# Side-chain edits in a minibinder against a Haloarcula SCP2 domain

The target, from an SCP2 domain-containing protein of Haloarcula: MTVTLPTDADDWAAAWRDRINERAAFADSADDFTAVFCFEIRADDAYTGEPIQFVVVIKDGVCTAAGTVADPEYDFAFRGPYSEWVTMLQGDLDISAAAMDGTFDVEGDTMRLLRRQDTIAEMVAAAQNVDTEFEY

The starting binder, 67 residues long: PNRYDNPPAVAAFVAIMFIILRKLYADARREAAEARERGEDVREQEEQFEETRRIGESVERLLRANQ

Computed backbone of the complex, before any changes:
């Protein structure tokens, strides 16, 4: 099922949850991990609308909730402009350029995230499996 | 070990990891500067720098293994 960003961000988050929960490797790597992740899509030259925030909730190896939220509470946040999110989701992002220019902001206990590399890897792989249409 | 056969997924993962590492490095650098201004030991911040560097090298090896 194809989901449109940024318009259908709530449905996109739900689809991402479903892809996450389909991965046995995620459940194994995250079985003792509980956290709320927030993601923010910011306006840029392509997307001129209001910022969109959505969360995914991980509890002991399962993504138990996902969706857009106006004023979320979270353990970690990743924030960036729409076009850079598109580049990353398509796998076209120049890794050195992203690290050097600081286009994405991260909030939270980053050492805790670094210790969960396998969990992050499974979440990213799941996001790549969402059938996504980009509006802009 | 590399468990991805999907180059776009690996690229996105490595990008996310470097974004996290950049933040960690900046935080440790700021904390070390603040500790030095207070005349405090910066050993914890220096250990954080080294940990960040080791993880960055591991992520770079993953990227090269998948190219």
């Amino acid at each position: 099922m194809t989901v449109t960003l940024p318009t259908d961000a709530d449905d996109w988050a739900a689809a991402w949850r479903d892809r996450i929960n389909e991965r046995a490797a995620f459940a194994d790597s995250a079985d003792d991990f509980t956290a709320v992740f927030c993601f923010e899509i910011r306006a840029d030259d392509a997307y001129t609308g209001e910022p969109i925030q959505f969360v995914v909730v991980i509890k002991d190896g399962v993504c138990t909730a996902a969706g857009t939220v106006a004023d979320p509470e979270y353990d970690f946040a990743f924030r960036g402009p729409y076009s850079e999110w598109v580049t990353m989701l398509q796998g076209d992002l120049d890794i050195s350029a992203a690290a050097m220019d600081g286009t994405f902001d991260v909030e939270g206990d980053t050492m805790r995230l670094l210790r969960r590399q396998d969990t992050i890897a499974e979440m990213v792989a799941a996001a790549q499996n969402v059938d996504t249409e980009f509006e802009y | 070990p590399n468990r991805y056969d999907n180059p776009p997924a690996v690229a996105a993962f490595v990008a996310i990891m470097f974004i996290i590492l950049r933040k960690l490095y900046a935080d440790a650098r700021r904390e070390a500067a603040e500790a030095r201004e207070r005349g405090e030991d910066v050993r914890e911040q220096e250990e954080q720098f080294e940990e960040t560097r080791r993880i960055g090298e591991s992520v770079e090896r993953l990227l090269r293994a998948n190219q």

The site is largely helical. The binder's first helix lies across a nonpolar patch that includes target Phe78, Met88, Phe104, Leu113 and Ile120, while its second helix meets target Met111 and Leu114. Polar target residues such as Gln117 and Gln128 border the patch.

All structures and changes in binding here are predicted, not measured. Each round edits the running best binder, initially the starting design, and is compared with it.

## The middle of the first helix and its neighbouring helix

Round 1. If we swap in Leu21Met and Arg22His, does the binder hold the target any differently?

Result: Not really; predicted binding is about the same. Methionine rests against target Leu114 as leucine does. Arginine only grazes target Ala99 and Gly102, whereas histidine meets target Ala99 and Met100 and hydrogen-bonds to the former's backbone, without evident benefit. Neither edit is kept.

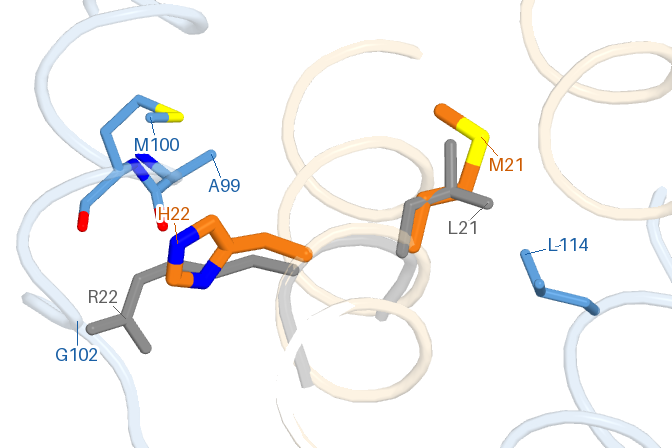
Leu21Met and Arg22His near target Ala99, Met100 and Leu114, with old side chains gray, new ones orange and target residues blue. Throughout, dashed lines are the polar contacts of just the one model drawn; the text counts only contacts that most of the models share.

Round 2. Do Ile16Gly and Glu51Trp hurt binding?

Result: Yes, predicted binding suffers badly, and both are dropped. Beforehand, binder Ile16 sits against target Phe78 and Met88, and second-helix Glu51 against target Met111. The variant cannot be placed reliably. Glycine removes a hydrophobic side chain and tends to loosen helices, a plausible cause, though the bulky tryptophan may contribute.

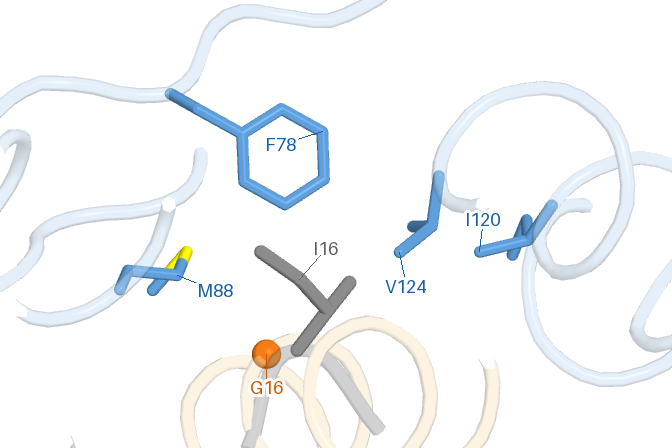
Ile16Gly, laid onto the earlier pose, with target Phe78, Met88, Ile120 and Val124.

## The N-terminal loop and the helical face

Round 3. Should we expect Arg3Ala to leave binding intact, or change it?

Result: Change it, greatly for the better in the prediction. The binder's loop arginine has no stable partner, but alanine nestles against target Ala121 and Glu122, its backbone hydrogen-bonding to the latter. Binder Tyr4 gains packing and a hydrogen bond with target Asp118, and the backbone of binder Pro8 bonds to target Gln128. Binder Ala9 and Met17 lose some packing. The smaller side chain probably lets the loop settle closer. This becomes the running best.

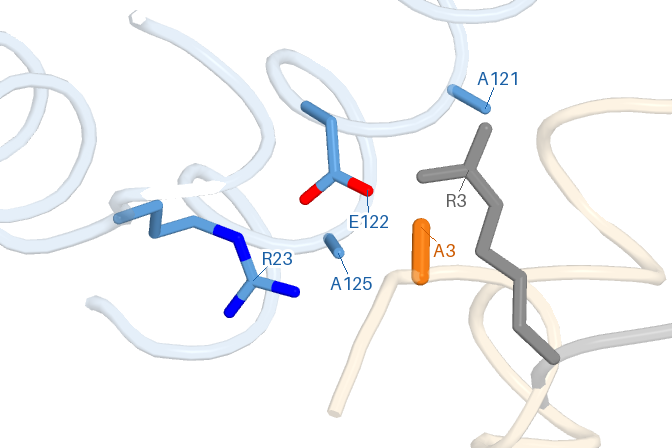
Arg3Ala, with the old binder laid onto the new pose, beside target Ala121 and Glu122.

Round 4. With Phe13Arg and Arg22Glu swapped in, does the binder hold on any differently?

Result: Yes, its predicted hold is far weaker, and both are discarded. In the running best, Phe13 covers target Gln117, Ile120 and Ala121, while binder Arg22 bonds to the backbone of target Met100. No dependable pose emerges for the variant. Burying a charge at position 13 is the likelier problem, but the edits are not separated.

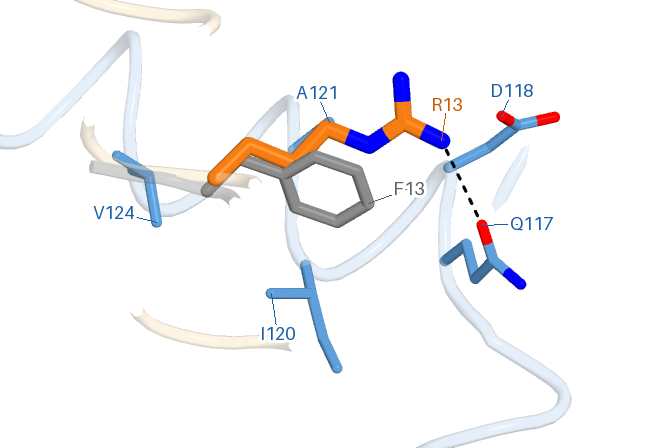
Phe13Arg among target Gln117, Ile120 and Ala121.

Round 5. Does Leu21Val hurt binding?

Result: Yes, it hurts predicted binding, so leucine stays. Leucine reaches from the first helix to target Leu114, which valine scarcely meets. Binder Tyr4 and Glu51 also lose packing. Since the longer methionine is tolerated in round 1, reach seems to matter here.

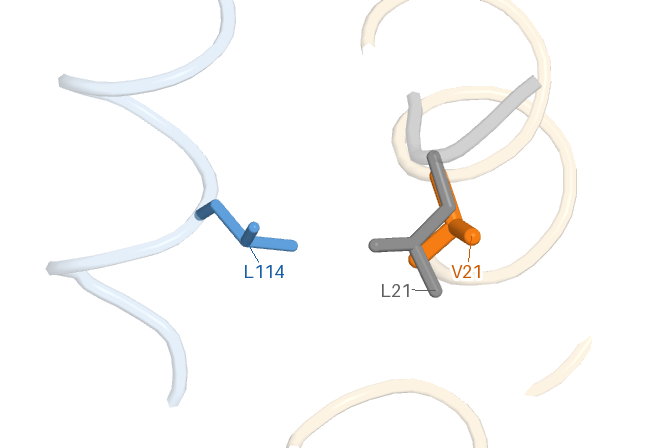
Leu21Val opposite target Leu114.

Round 6. Should Phe13Leu with Leu63Ala leave binding intact, or change it?

Result: Change it, for the better as modelled. Leucine retains phenylalanine's partners, target Gln117, Ile120 and Ala121. Binder Ile16 now reaches target Ile120 and Val124, and binder Tyr4 hydrogen-bonds to target Gln117. On the second helix, position 63 loses only a faint touch on target Ile95. A slimmer residue at 13 may seat the helix better, though neither edit can be credited alone. Both enter the running best.

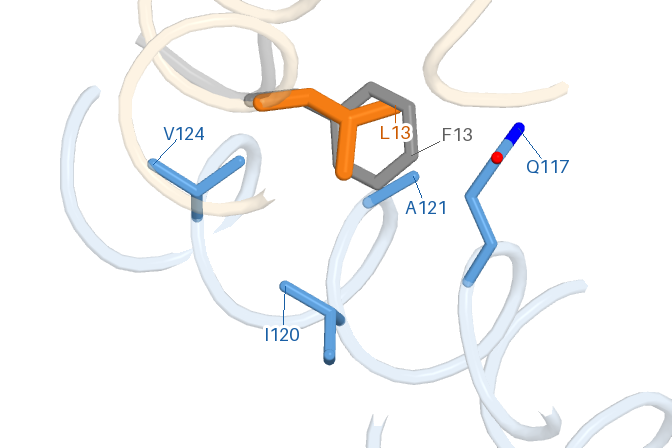
Phe13Leu with target Gln117, Ile120, Ala121 and Val124.

## The two ends of the first helix's contact patch

Round 7. If we swap in Arg22Gln, does the binder's hold change?

Result: Not really; it is predicted to stay much as before. Arginine lies against target Met100 and Asp101 and bonds to the former's backbone, while glutamine just brushes target Ala98 and Ala99. Those arginine contacts appear dispensable, but the edit is not kept.

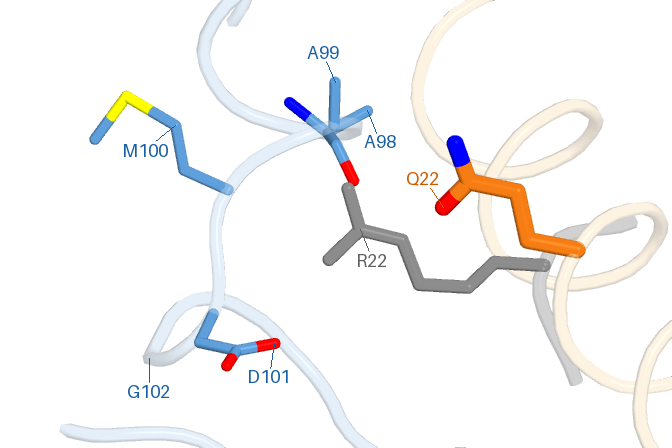
Arg22Gln beside the target stretch from Ala98 to Gly102.

Round 8. Does Leu24Ala hurt binding?

Result: No, it is predicted to help, and it joins the running best. Leucine presses on target Thr110 and Met111, which alanine only skims. Binder Val14 picks up target Ile95 and binder Gln48 picks up target Met111, while binder Ile16 and Lys23 lose some packing. Relief of crowding is possible, but the contacts do not clearly explain the gain.

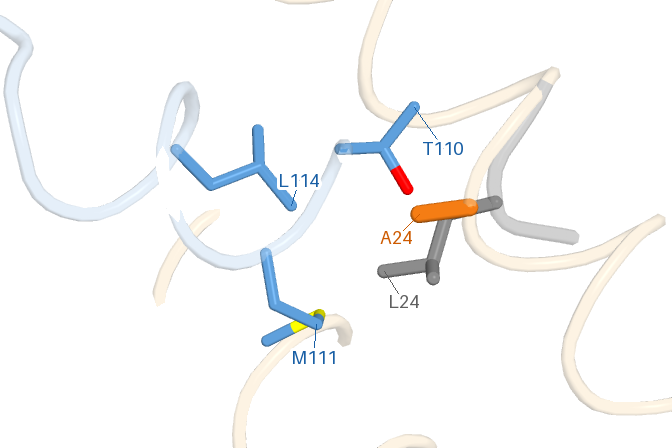
Leu24Ala facing target Thr110, Met111 and Leu114.

Round 9. Should we expect Pro8Gln to preserve binding, or change it?

Result: Preserve it, according to the prediction. Near the start of the helix, glutamine keeps the backbone hydrogen bond to target Gln128, adds one to the backbone of target Gln90 and touches target Gly91. Such a bond may merely replace one to water. Proline stays.

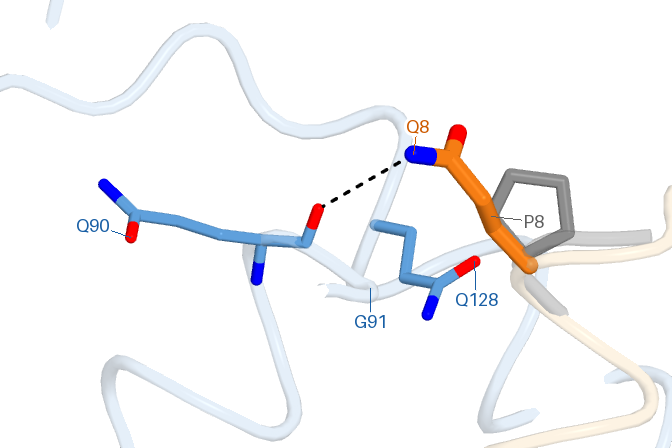
Pro8Gln near target Gln90, Gly91 and Gln128.

Round 10. Does the Pro8Ala variant hold the target any differently?

Result: Not really; computed binding is similar, and proline again stays. Alanine also bonds to target Gln128 through its backbone, which probably explains why three such different side chains serve equally.

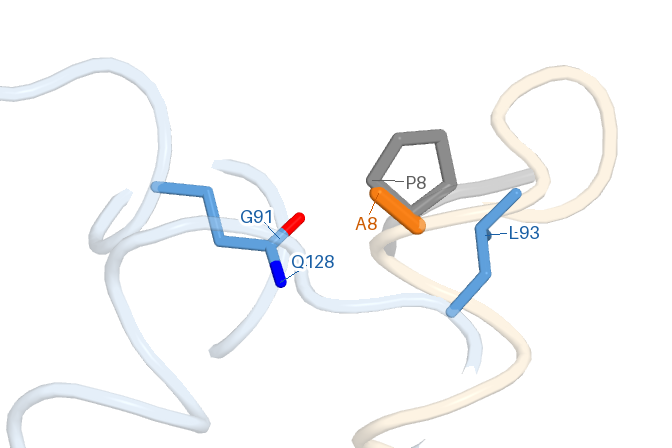
Pro8Ala near target Gly91, Leu93 and Gln128.

Round 11. Does Arg22Asn hurt binding?

Result: No, predicted binding is essentially unchanged. In this running best, arginine hydrogen-bonds to the backbone of target Ala99; asparagine uses that of target Ala98. This stretch seems to offer interchangeable polar partners. Arginine is retained.

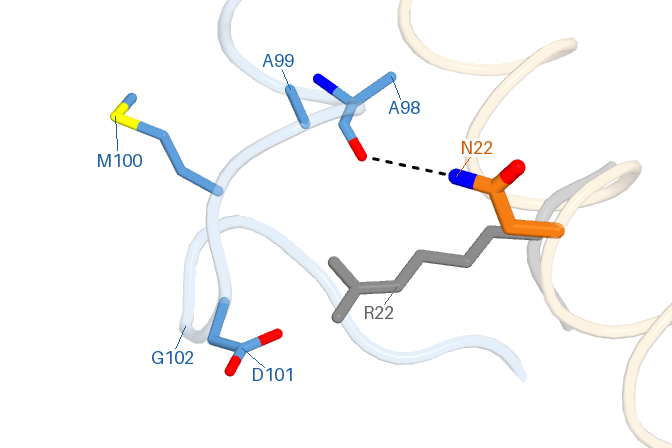
Arg22Asn alongside target Ala98, Ala99 and Met100.

## The hydrophobic centre and the adjoining loop

Round 12. Should Val14Thr leave binding intact, or alter it?

Result: Leave it intact, as modelled. The first-helix valine leans on target Ile95, a contact that the similarly shaped but more polar threonine loses. Binder Ala12 meanwhile meets target Met88, perhaps compensating. Valine stays.

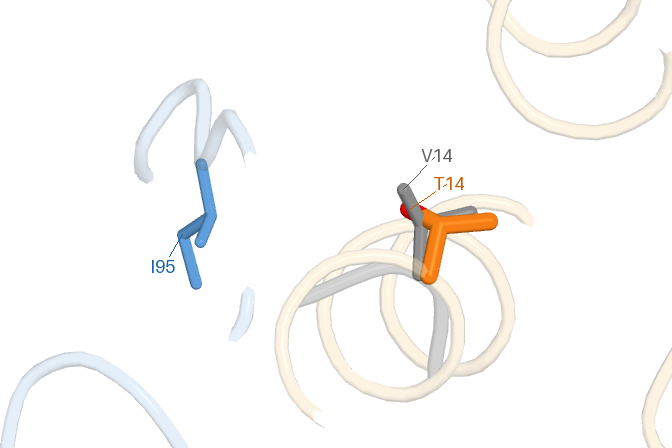
Val14Thr next to target Ile95.

Round 13. If we swap in Ile16Val and Ile20Leu, is the hold any different?

Result: Not really; the prediction is about level. Valine keeps target Phe78 and Met88 and trades target Val124 for Ile120. Leucine keeps target Phe78, Thr110, Leu113 and Leu114, losing Val106. The centre apparently accepts modest changes in hydrophobic shape. Neither edit is carried forward.

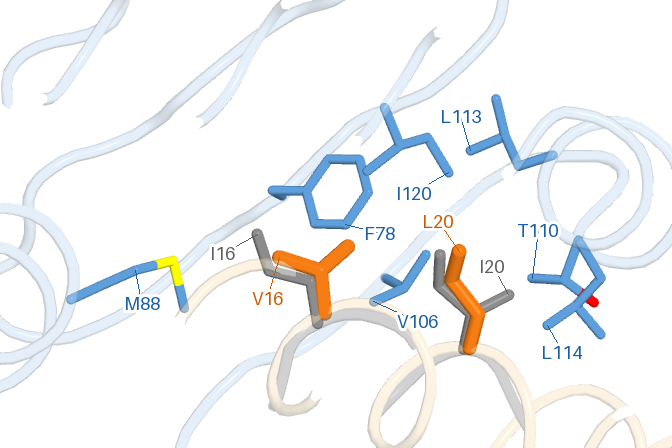
Ile16Val and Ile20Leu over target Phe78, Met88, Leu113 and Leu114.

Round 14. Do Tyr4Arg and Ala11Leu hurt binding?

Result: Yes, predicted binding falls sharply, and both are rejected. Tyrosine hydrogen-bonds to target Gln117 and Asp118 and lies against target Asp118 and Ala121. Arginine keeps the first bond and forms a salt bridge with the aspartate, but loses the packing. Leucine firms up a marginal contact with target Ile95, while binder Leu13 and Gln48 lose contacts. Either the missing ring or added bulk at position 11 could be responsible.

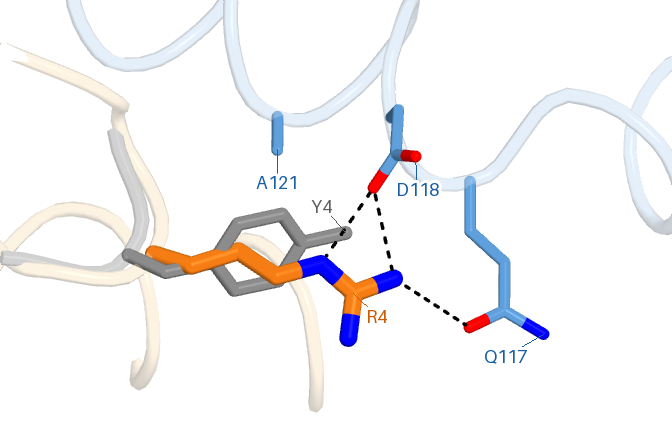
Tyr4Arg with target Gln117, Asp118 and Ala121.

## The rim of the site

Round 15. Should we expect Asn2Ser to leave binding intact, or change it?

Result: Leave it intact, by prediction. At the binder's N-terminal tip, asparagine only grazes target Arg23, Ala25 and Glu122, and serine is similarly detached, so little seems at stake. Asparagine stays.

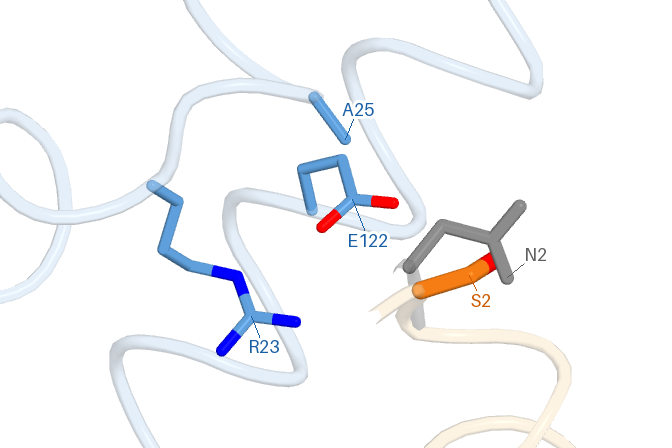
Asn2Ser near target Arg23, Ala25 and Glu122.

Round 16. With Thr52Leu in place, does the binder hold on differently?

Result: Not really; modelled binding is much the same. From the second helix, threonine hardly reaches target Met111 and Leu114. Leucine settles on that methionine, but binder Gln48 leaves it, so one contact may simply replace another. The edit is set aside.

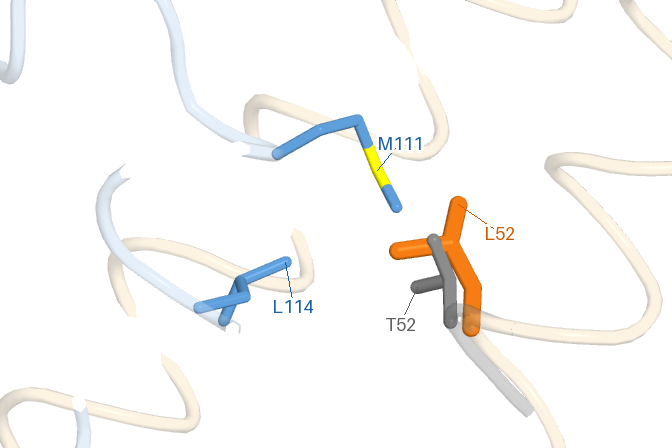
Thr52Leu facing target Met111 and Leu114.

Round 17. Does Lys23Trp hurt binding?

Result: No, computed binding hardly moves. The first-helix lysine rests on target Thr110. Tryptophan instead covers target Asp105 and Val106 and hydrogen-bonds to the backbone of target Phe104. Other contacts come and go, and the larger surface brings no clear return. Lysine stays.

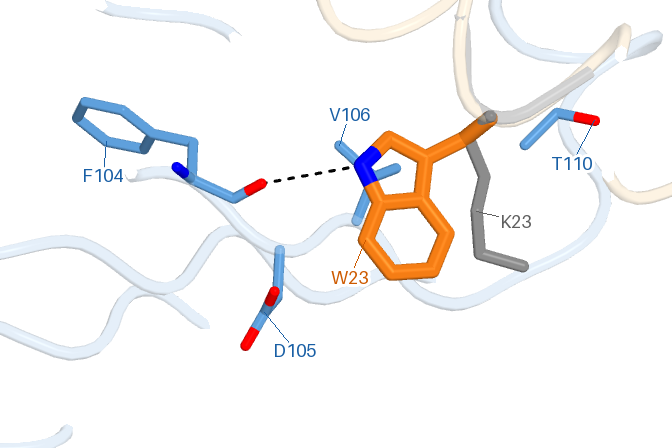
Lys23Trp with target Phe104, Asp105, Val106 and Thr110.

Round 18. Should Ala15Asp preserve binding, or change it?

Result: Preserve it, in the prediction. The first-helix alanine touches target Leu93, whereas aspartate only skirts target Asp94, Ile95 and Ser96. Its charge can probably remain in water at this edge. Alanine is retained.

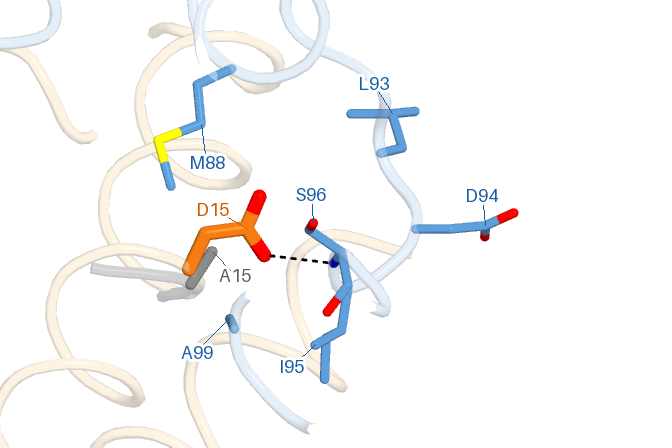
Ala15Asp beside target Leu93, Asp94, Ile95 and Ser96.

## The whole interface

The overall best comes from round 8. It carries Arg3Ala, Phe13Leu, Leu24Ala and Leu63Ala, and is predicted to bind far better than the start.

Its sequence: PNAYDNPPAVAALVAIMFIILRKAYADARREAAEARERGEDVREQEEQFEETRRIGESVERLARANQ

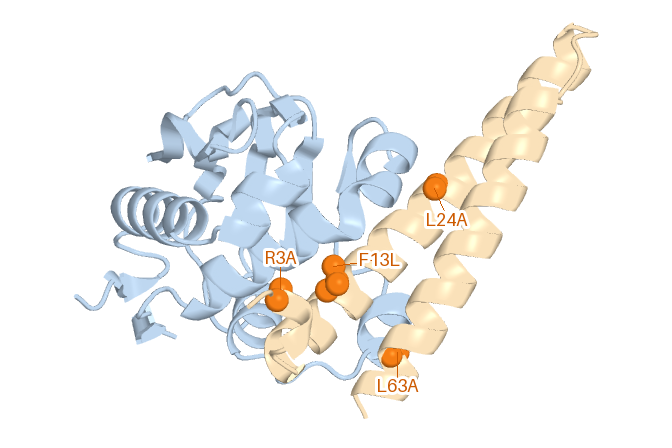
The final complex, with the target pale blue, the binder pale orange and side chains that differ from the start as orange spheres.

The predictions favor a helix with medium-sized hydrophobic side chains at binder positions 13, 16 and 20, covering target Phe78, Met88, Leu113 and Ile120. Position 21 needs enough length to reach target Leu114. They also favor alanine at binder positions 3 and 24, and a close-lying loop whose Tyr4 offers both packing and hydrogen bonds around target Gln117 and Asp118. Binder positions 2, 8, 14, 15, 22, 23 and 52 tolerate the replacements tried, and extra contacts there bring no clear predicted gain.

The predictions argue against shortening position 21 to valine. They also caution against glycine at 16, arginine at 13, and replacing the ring at 4 while enlarging 11, although each of these warnings rests on paired edits.